Engineer: The target is a plasmid stabilization system protein from Yersiniaceae, possibly just one domain. The site is a largely helical face bordered by a strand.

Target: MSRYKIAREAQDDLFDIQRYSQAHWGKAQSDKYLSELSDLFSLLATHPDMGRPVSFHKDLFRFPHQHHVAYFLTTPAGLIFIAIMHKSRSPADTLSMRLHEPEASYQVMLQD

Starting nanobody: QVQLVESGGGSVQAGGSLRLSCAASGTVFIMLTIGWFRQAPGKEREGVAALRGRDGSTYYADSVKGRFTVSLDNAKNTVYLQMNSLKPEDTALYYCAALFTLNLLTLSPSEYDYWGQGTQVTVSA

The two are predicted to dock like this:
Amino acid sequence: MSRYKIAREAQDDLFDIQRYSQAHWGKAQSDKYLSELSDLFSLLATHPDMGRPVSFHKDLFRFPHQHHVAYFLTTPAGLIFIAIMHKSRSPADTLSMRLHEPEASYQVMLQD
Amino acid sequence: QVQLVESGGGSVQAGGSLRLSCAASGTVFIMLTIGWFRQAPGKEREGVAALRGRDGSTYYADSVKGRFTVSLDNAKNTVYLQMNSLKPEDTALYYCAALFTLNLLTLSPSEYDYWGQGTQVTVSA
């Protein structure tokens, strides 16, 4: 399936990115950047093999775009983006926490 | 968190017009599809119109095509549904809804994640 979902915490990441980029570069550049992330997510949903494996979880992958790195899980139902983090940040604690709460973060989206 | 509040409902005679508003907060509009839905008493909720925030694409139910227009005002964080040439069969509780997706333009209510409380539209003969 070429569908994807964006976990709650990743939606918050995108909101934070919008706030920061709008404040520092204005609405037009912020919208352009978010549109580029949007296009990337669609591309990754159709070509998940573009992602690089993240070693501590077998279904977790990453793909960079300019200032950020998108982290996503592959599932039989499609991709789940769990984080979009600035490339300068160390991801381990954030990813560990978000993977530890999979039922709280994306249980509704997975429809167990 | 996306929060949606509808307004602009009311009573109007057939042939009249109303404009519904859906004020949104905590949202990234470029990353959303916004939909308008309606539910008449005793009927199932049905899709009316949808707008994809990424590119402004729209889709309308056949029953409202040519009469209703959905639009987005990013400066006001508001989605509008302009309803012209209203008919008694347009009487319903109208909802706006949001889907956090980048590609899907749909009138299927089961796909939408966030919902407003609704605003009543009544069209008298």

Analyst: Numbering is sequential along each chain, not an antibody scheme. All structures and effects on binding here are computed predictions, not measurements.

Engineer: Round one is Gly26Ser in the binder's CDR1, where glycine grazes target Phe15. Is predicted binding better, or not?

Analyst: Not better; about unchanged. Serine also just grazes Phe15, apparently adding little, and binder Leu102 loses its backbone hydrogen bond to target Tyr4. The start remains the running best.

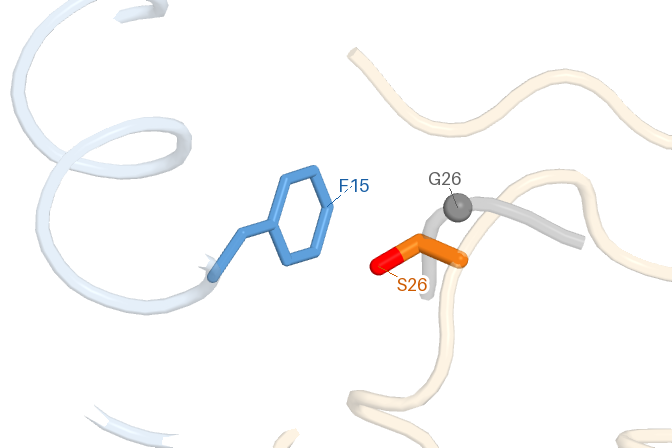
Gly26Ser beside Phe15, with the old side chain gray, the new one orange and target residues blue. Only one of the repeated predictions is pictured each time, with dashes for its possible hydrogen bonds; a bond that most other predictions lack is treated as absent in the text.

Engineer: Next come Met31His and Asn103Asp. CDR1's Met31 rests against target Leu14, Leu34, Ser38 and Phe41; CDR3's Asn103 hydrogen-bonds to target Ser42. Does the modelled binder become less sticky?

Analyst: Yes, less sticky, with no reliable placement. Histidine may be too polar for that greasy patch, but either substitution could be responsible.

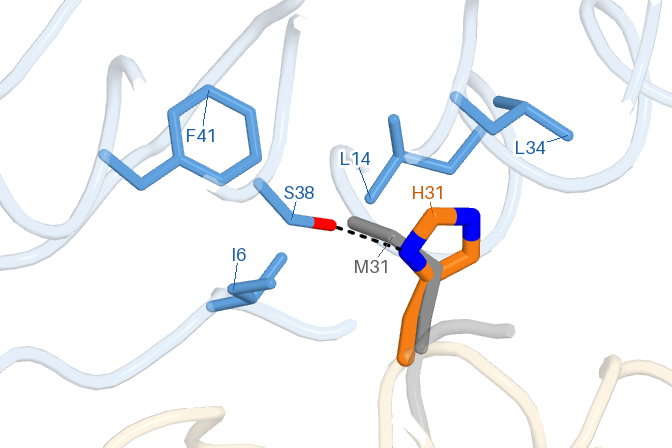
Met31His with target Leu14, Leu34 and Phe41.

Engineer: Arg54Met replaces CDR2's salt bridge partner for target Asp39, and Tyr114Leu replaces CDR3's hydrogen bond partner for target Gln11. Is the target predicted to be held more firmly?

Analyst: No, less firmly, and the pose is uncertain. Neither new side chain can make its predecessor's polar bond, which plausibly explains it.

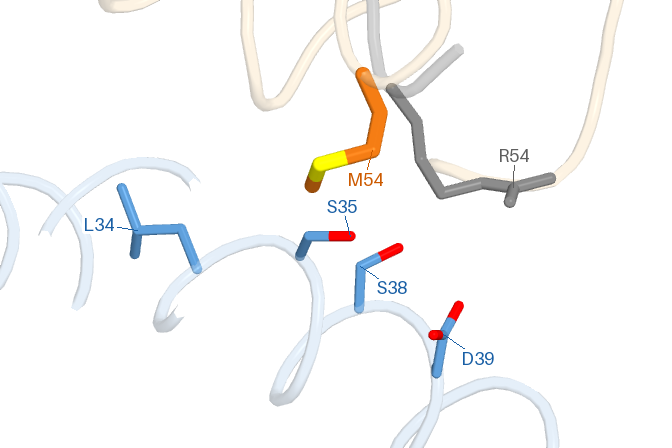
Arg54Met near target Asp39, with the variant overlaid on the earlier pose.

Engineer: What would you expect from Met31Lys alone, at the Leu14, Leu34 and Phe41 patch?

Analyst: Probably much weaker binding. No dependable pose emerges. Burying a charge among hydrophobic side chains is costly, so this position likely needs to stay nonpolar.

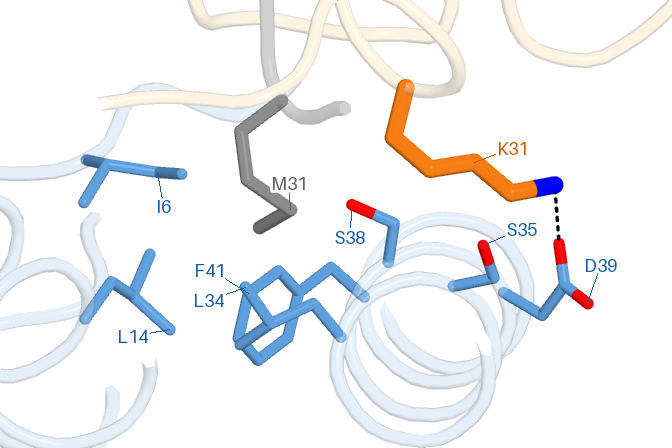
Met31Lys with target Leu14, Leu34 and Phe41.

Engineer: Could Arg54Lys, at the salt bridge to Asp39, boost affinity?

Analyst: Yes, the predicted boost is large, making this the running best. Lysine keeps the bridge. Binder Val28 gains packing with target Leu14, and binder Thr101 with Tyr4, while Leu102 leaves Ser38. Perhaps the smaller charged group lets the loops settle better.

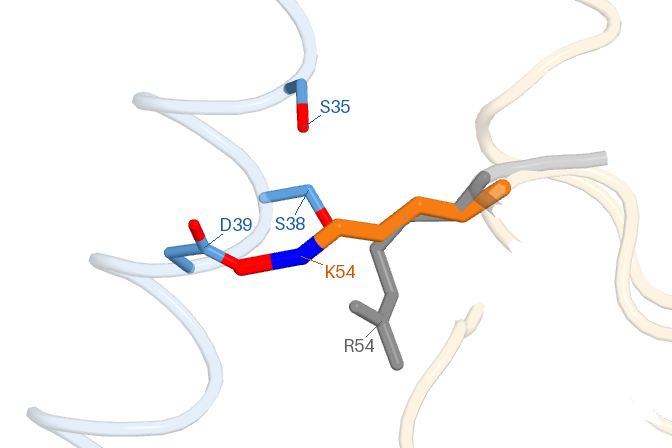
Arg54Lys beside target Ser38 and Asp39.

Engineer: Now Phe100Tyr with Thr101Pro, in CDR3. Phe100 nestles against target Ile6, Gln11 and Leu14, and Thr101 against Tyr4. Is computed binding better?

Analyst: No, it's worse. Tyrosine keeps only Gln11, and proline scarcely reaches Tyr4. Proline may constrain the loop awkwardly, though the two effects can't be separated.

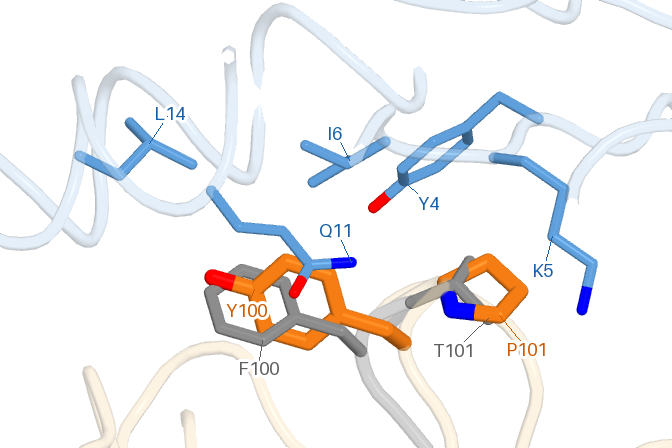
Phe100Tyr and Thr101Pro near target Tyr4, Ile6 and Gln11.

Engineer: Gly26Ala and Thr101Asp alter the light touch on Phe15 and the packing on Tyr4. Is the variant predicted to be less sticky?

Analyst: Yes, less sticky. Alanine brushes target Phe15 and Gln18; aspartate only skims Tyr4 and Lys5. Several binder residues gain Phe15, but Val28 loses Leu14 and Phe100 loses Ile6, seemingly a poor trade.

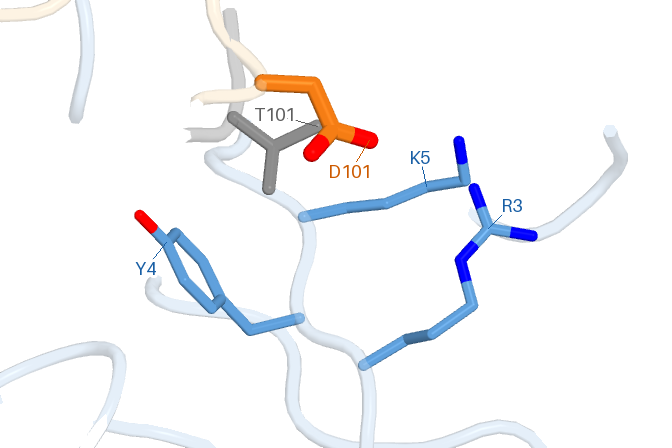
Thr101Asp beside target Tyr4 and Lys5.

Engineer: Leu102Val comes with Asp113Glu. In the running best, these CDR3 residues only graze target Tyr4 and Lys5, respectively. Is the modelled grip firmer?

Analyst: Yes, far firmer, and both carry forward. Val102 restores the backbone hydrogen bond to Tyr4, while Glu113 lightly touches Gln11. Valine favors an extended backbone, which may suit the target's strand, but neither substitution is isolated.

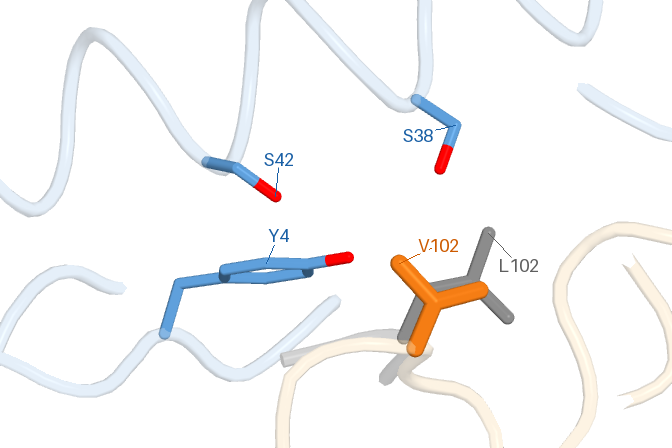
Leu102Val with target Tyr4, Ser38 and Ser42.

Engineer: What do you expect of Phe100Leu with Leu104Pro? Phe100 covers Ile6, Gln11 and Leu14, and CDR3's Leu104 leans on target Arg3.

Analyst: Probably a severe weakening. The pose moves, Leu100 meets Gln11 and Phe15, and Pro104 makes no lasting contact. Met31 loses Leu34, and Asn103 loses its bond to Ser42. Removing the ring or stiffening the loop could each unseat CDR3.

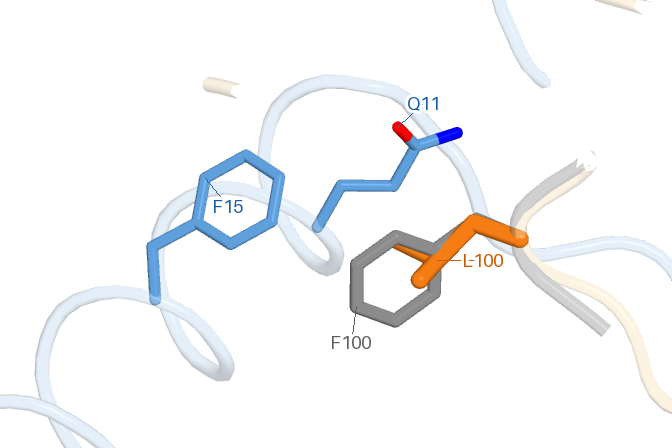
Phe100Leu near target Gln11 and Phe15, with the old binder overlaid on the new pose.

Engineer: Could Phe29Tyr with Tyr114Ser raise affinity? CDR1's Phe29 brushes Gln18, while Tyr114 both hydrogen-bonds and packs with Gln11.

Analyst: No, predicted affinity falls sharply. Neither new residue stays in touch with the target, and binder Thr27 loses its backbone hydrogen bond to Gln18. Serine is probably too short to reach Gln11.

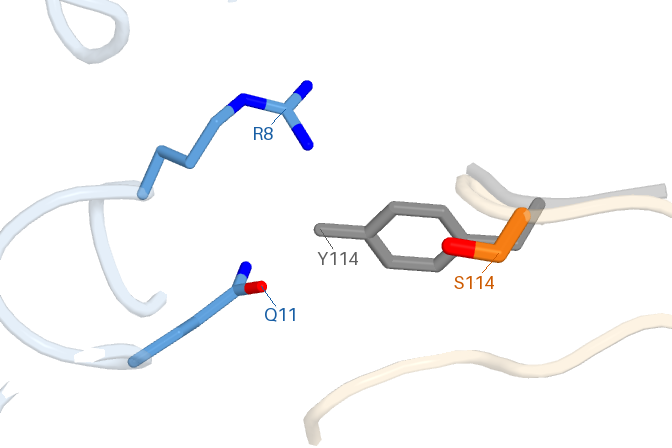
Tyr114Ser near target Arg8 and Gln11.

Engineer: Thr27Leu and Tyr114Gly change those residues bonded to Gln18 and Gln11. Is predicted binding better, or not?

Analyst: It's much worse. Leu27 merely skims Phe15 and Gln18, glycine has no stable contact, and Phe100 loses Leu14. Losing both glutamine anchors is a likely cause.

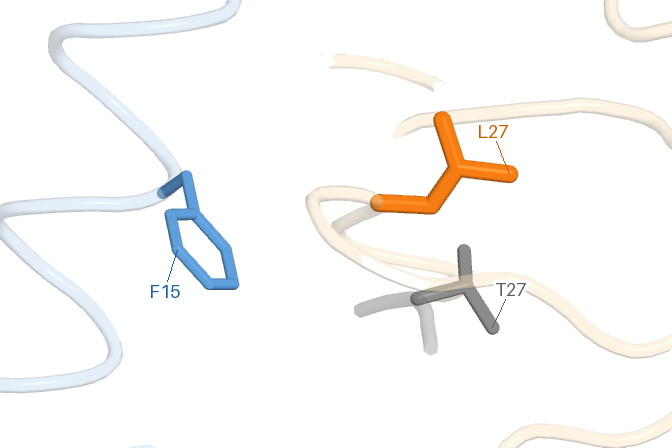
Thr27Leu beside target Phe15.

Engineer: With Gly26His alone, at the glancing contact with Phe15, does modelled stickiness drop?

Analyst: Yes, it drops. Histidine still only grazes Phe15. Binder Gln1 gains target Arg8, but Thr27's bond to Gln18 and Val28's packing with Leu14 disappear. Since serine was tolerated, bulk may be disturbing CDR1.

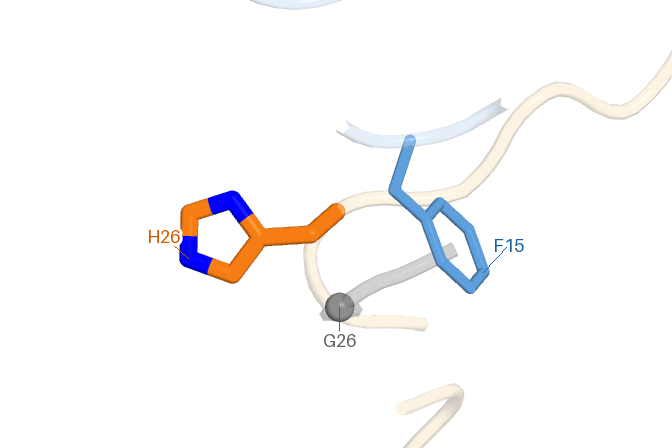
Gly26His beside target Phe15.

Engineer: Thr101Lys and Tyr114Arg replace residues resting on Tyr4 and Gln11. Is the computed hold firmer?

Analyst: No, far looser. Lys101 still lies against Tyr4, but Arg114 sits near target Arg8, where like charges probably repel. Val102's backbone bond goes too, as does binder Ile30's packing with Leu34.

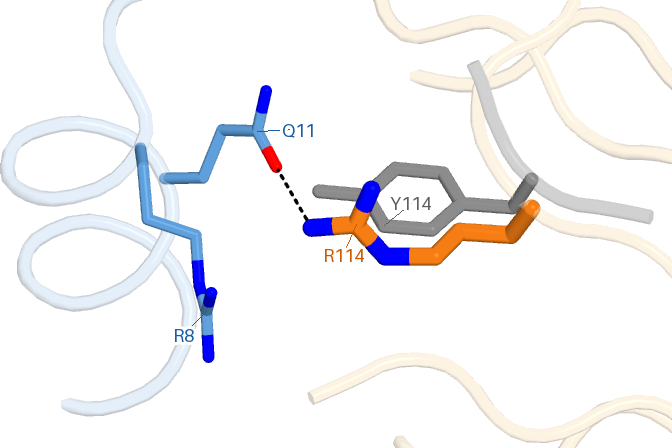
Tyr114Arg near target Arg8 and Gln11.

Engineer: What should Phe100Tyr with Thr101Asn do? The old residues contact Ile6, Gln11 and Leu14, and Tyr4, respectively.

Analyst: Probably strengthen binding, so this becomes the running best. Tyr100 keeps Ile6 and Gln11 but not Leu14. Asn101 packs with Tyr4 and hydrogen-bonds to its backbone, though Asn103 loses contact there. The amide plausibly suits the strand's edge. Tyrosine's earlier setback may reflect its proline neighbor, but its own contribution remains unknown.

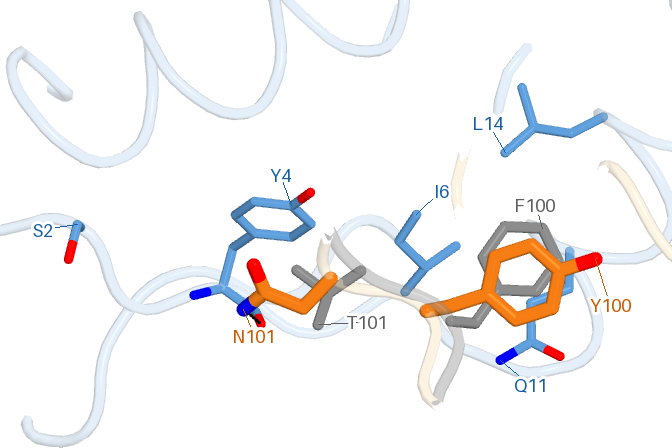
Phe100Tyr and Thr101Asn with target Tyr4, Ile6 and Gln11.

Engineer: Could Val28Thr with Asn101Ile boost affinity? CDR1's Val28 sits against Leu14, Phe15, Gln18 and Leu34, and Asn101 holds Tyr4.

Analyst: No, it likely falls steeply. The binder repositions: Ile101 takes the Leu14, Leu34 and Phe41 patch that Met31 occupied, while Thr28 has only faint polar contacts. Swapping polar and nonpolar character at both positions apparently undermines the fit.

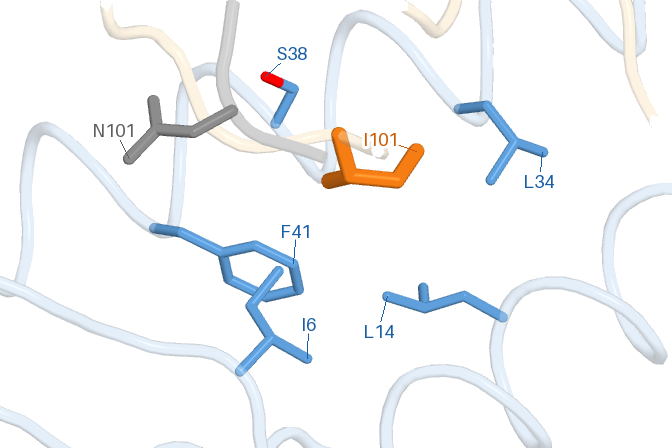
Asn101Ile among target Leu14, Leu34 and Phe41, with the old binder overlaid on the new pose.

Engineer: Tyr100Lys and Asn101Arg replace the partners of Ile6, Gln11 and Tyr4. Is predicted binding better?

Analyst: No, far worse, with no trustworthy pose. Two positive charges probably suit neither hydrophobic Ile6 nor the nearby target Arg3 and Lys5.

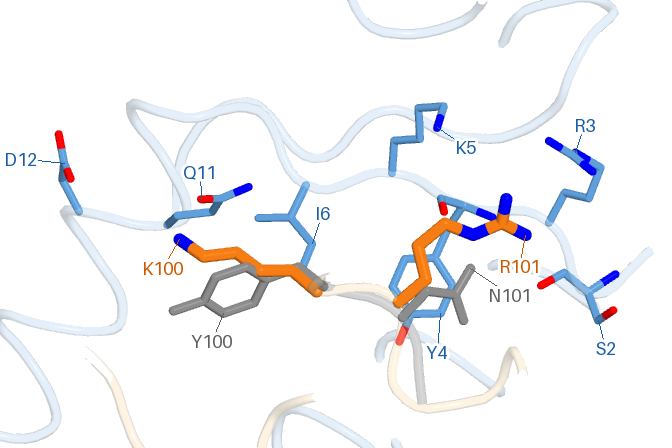
Tyr100Lys and Asn101Arg near target Arg3, Tyr4, Lys5 and Ile6, with the variant overlaid on the earlier pose.

Engineer: Which design is best overall?

Analyst: The one carrying Arg54Lys, Phe100Tyr, Thr101Asn, Leu102Val and Asp113Glu. It is predicted to bind far better than the start, with a confidently modelled interface.

Final nanobody: QVQLVESGGGSVQAGGSLRLSCAASGTVFIMLTIGWFRQAPGKEREGVAALRGKDGSTYYADSVKGRFTVSLDNAKNTVYLQMNSLKPEDTALYYCAALYNVNLLTLSPSEYEYWGQGTQVTVSA

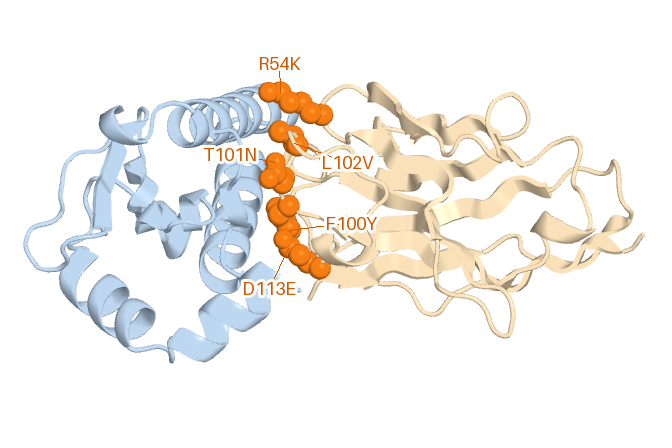
The final complex, with the target pale blue, the binder pale orange and changed side chains as orange spheres.

Engineer: What does this target want from a binder?

Analyst: The predictions favor nonpolar Val28, Ile30 and Met31 over the helical patch around target Leu14, Leu34 and Phe41, and an aromatic ring at binder position 100 against Ile6 and Gln11. Around that core, binder Asn101 and Val102 hydrogen-bond to target Tyr4, Asn103 to Ser42, Thr27 to Gln18, and Glu113 and Tyr114 to Gln11. Charges should be complementary: binder Lys54 for target Asp39, and binder Glu111 for target Arg3 and Lys5.

They disfavor charge at binder position 31 and bulk at 26. Less certainly, because those substitutions came in pairs, they also disfavor proline in CDR3, positive charges near the target's basic residues, and replacing Tyr114.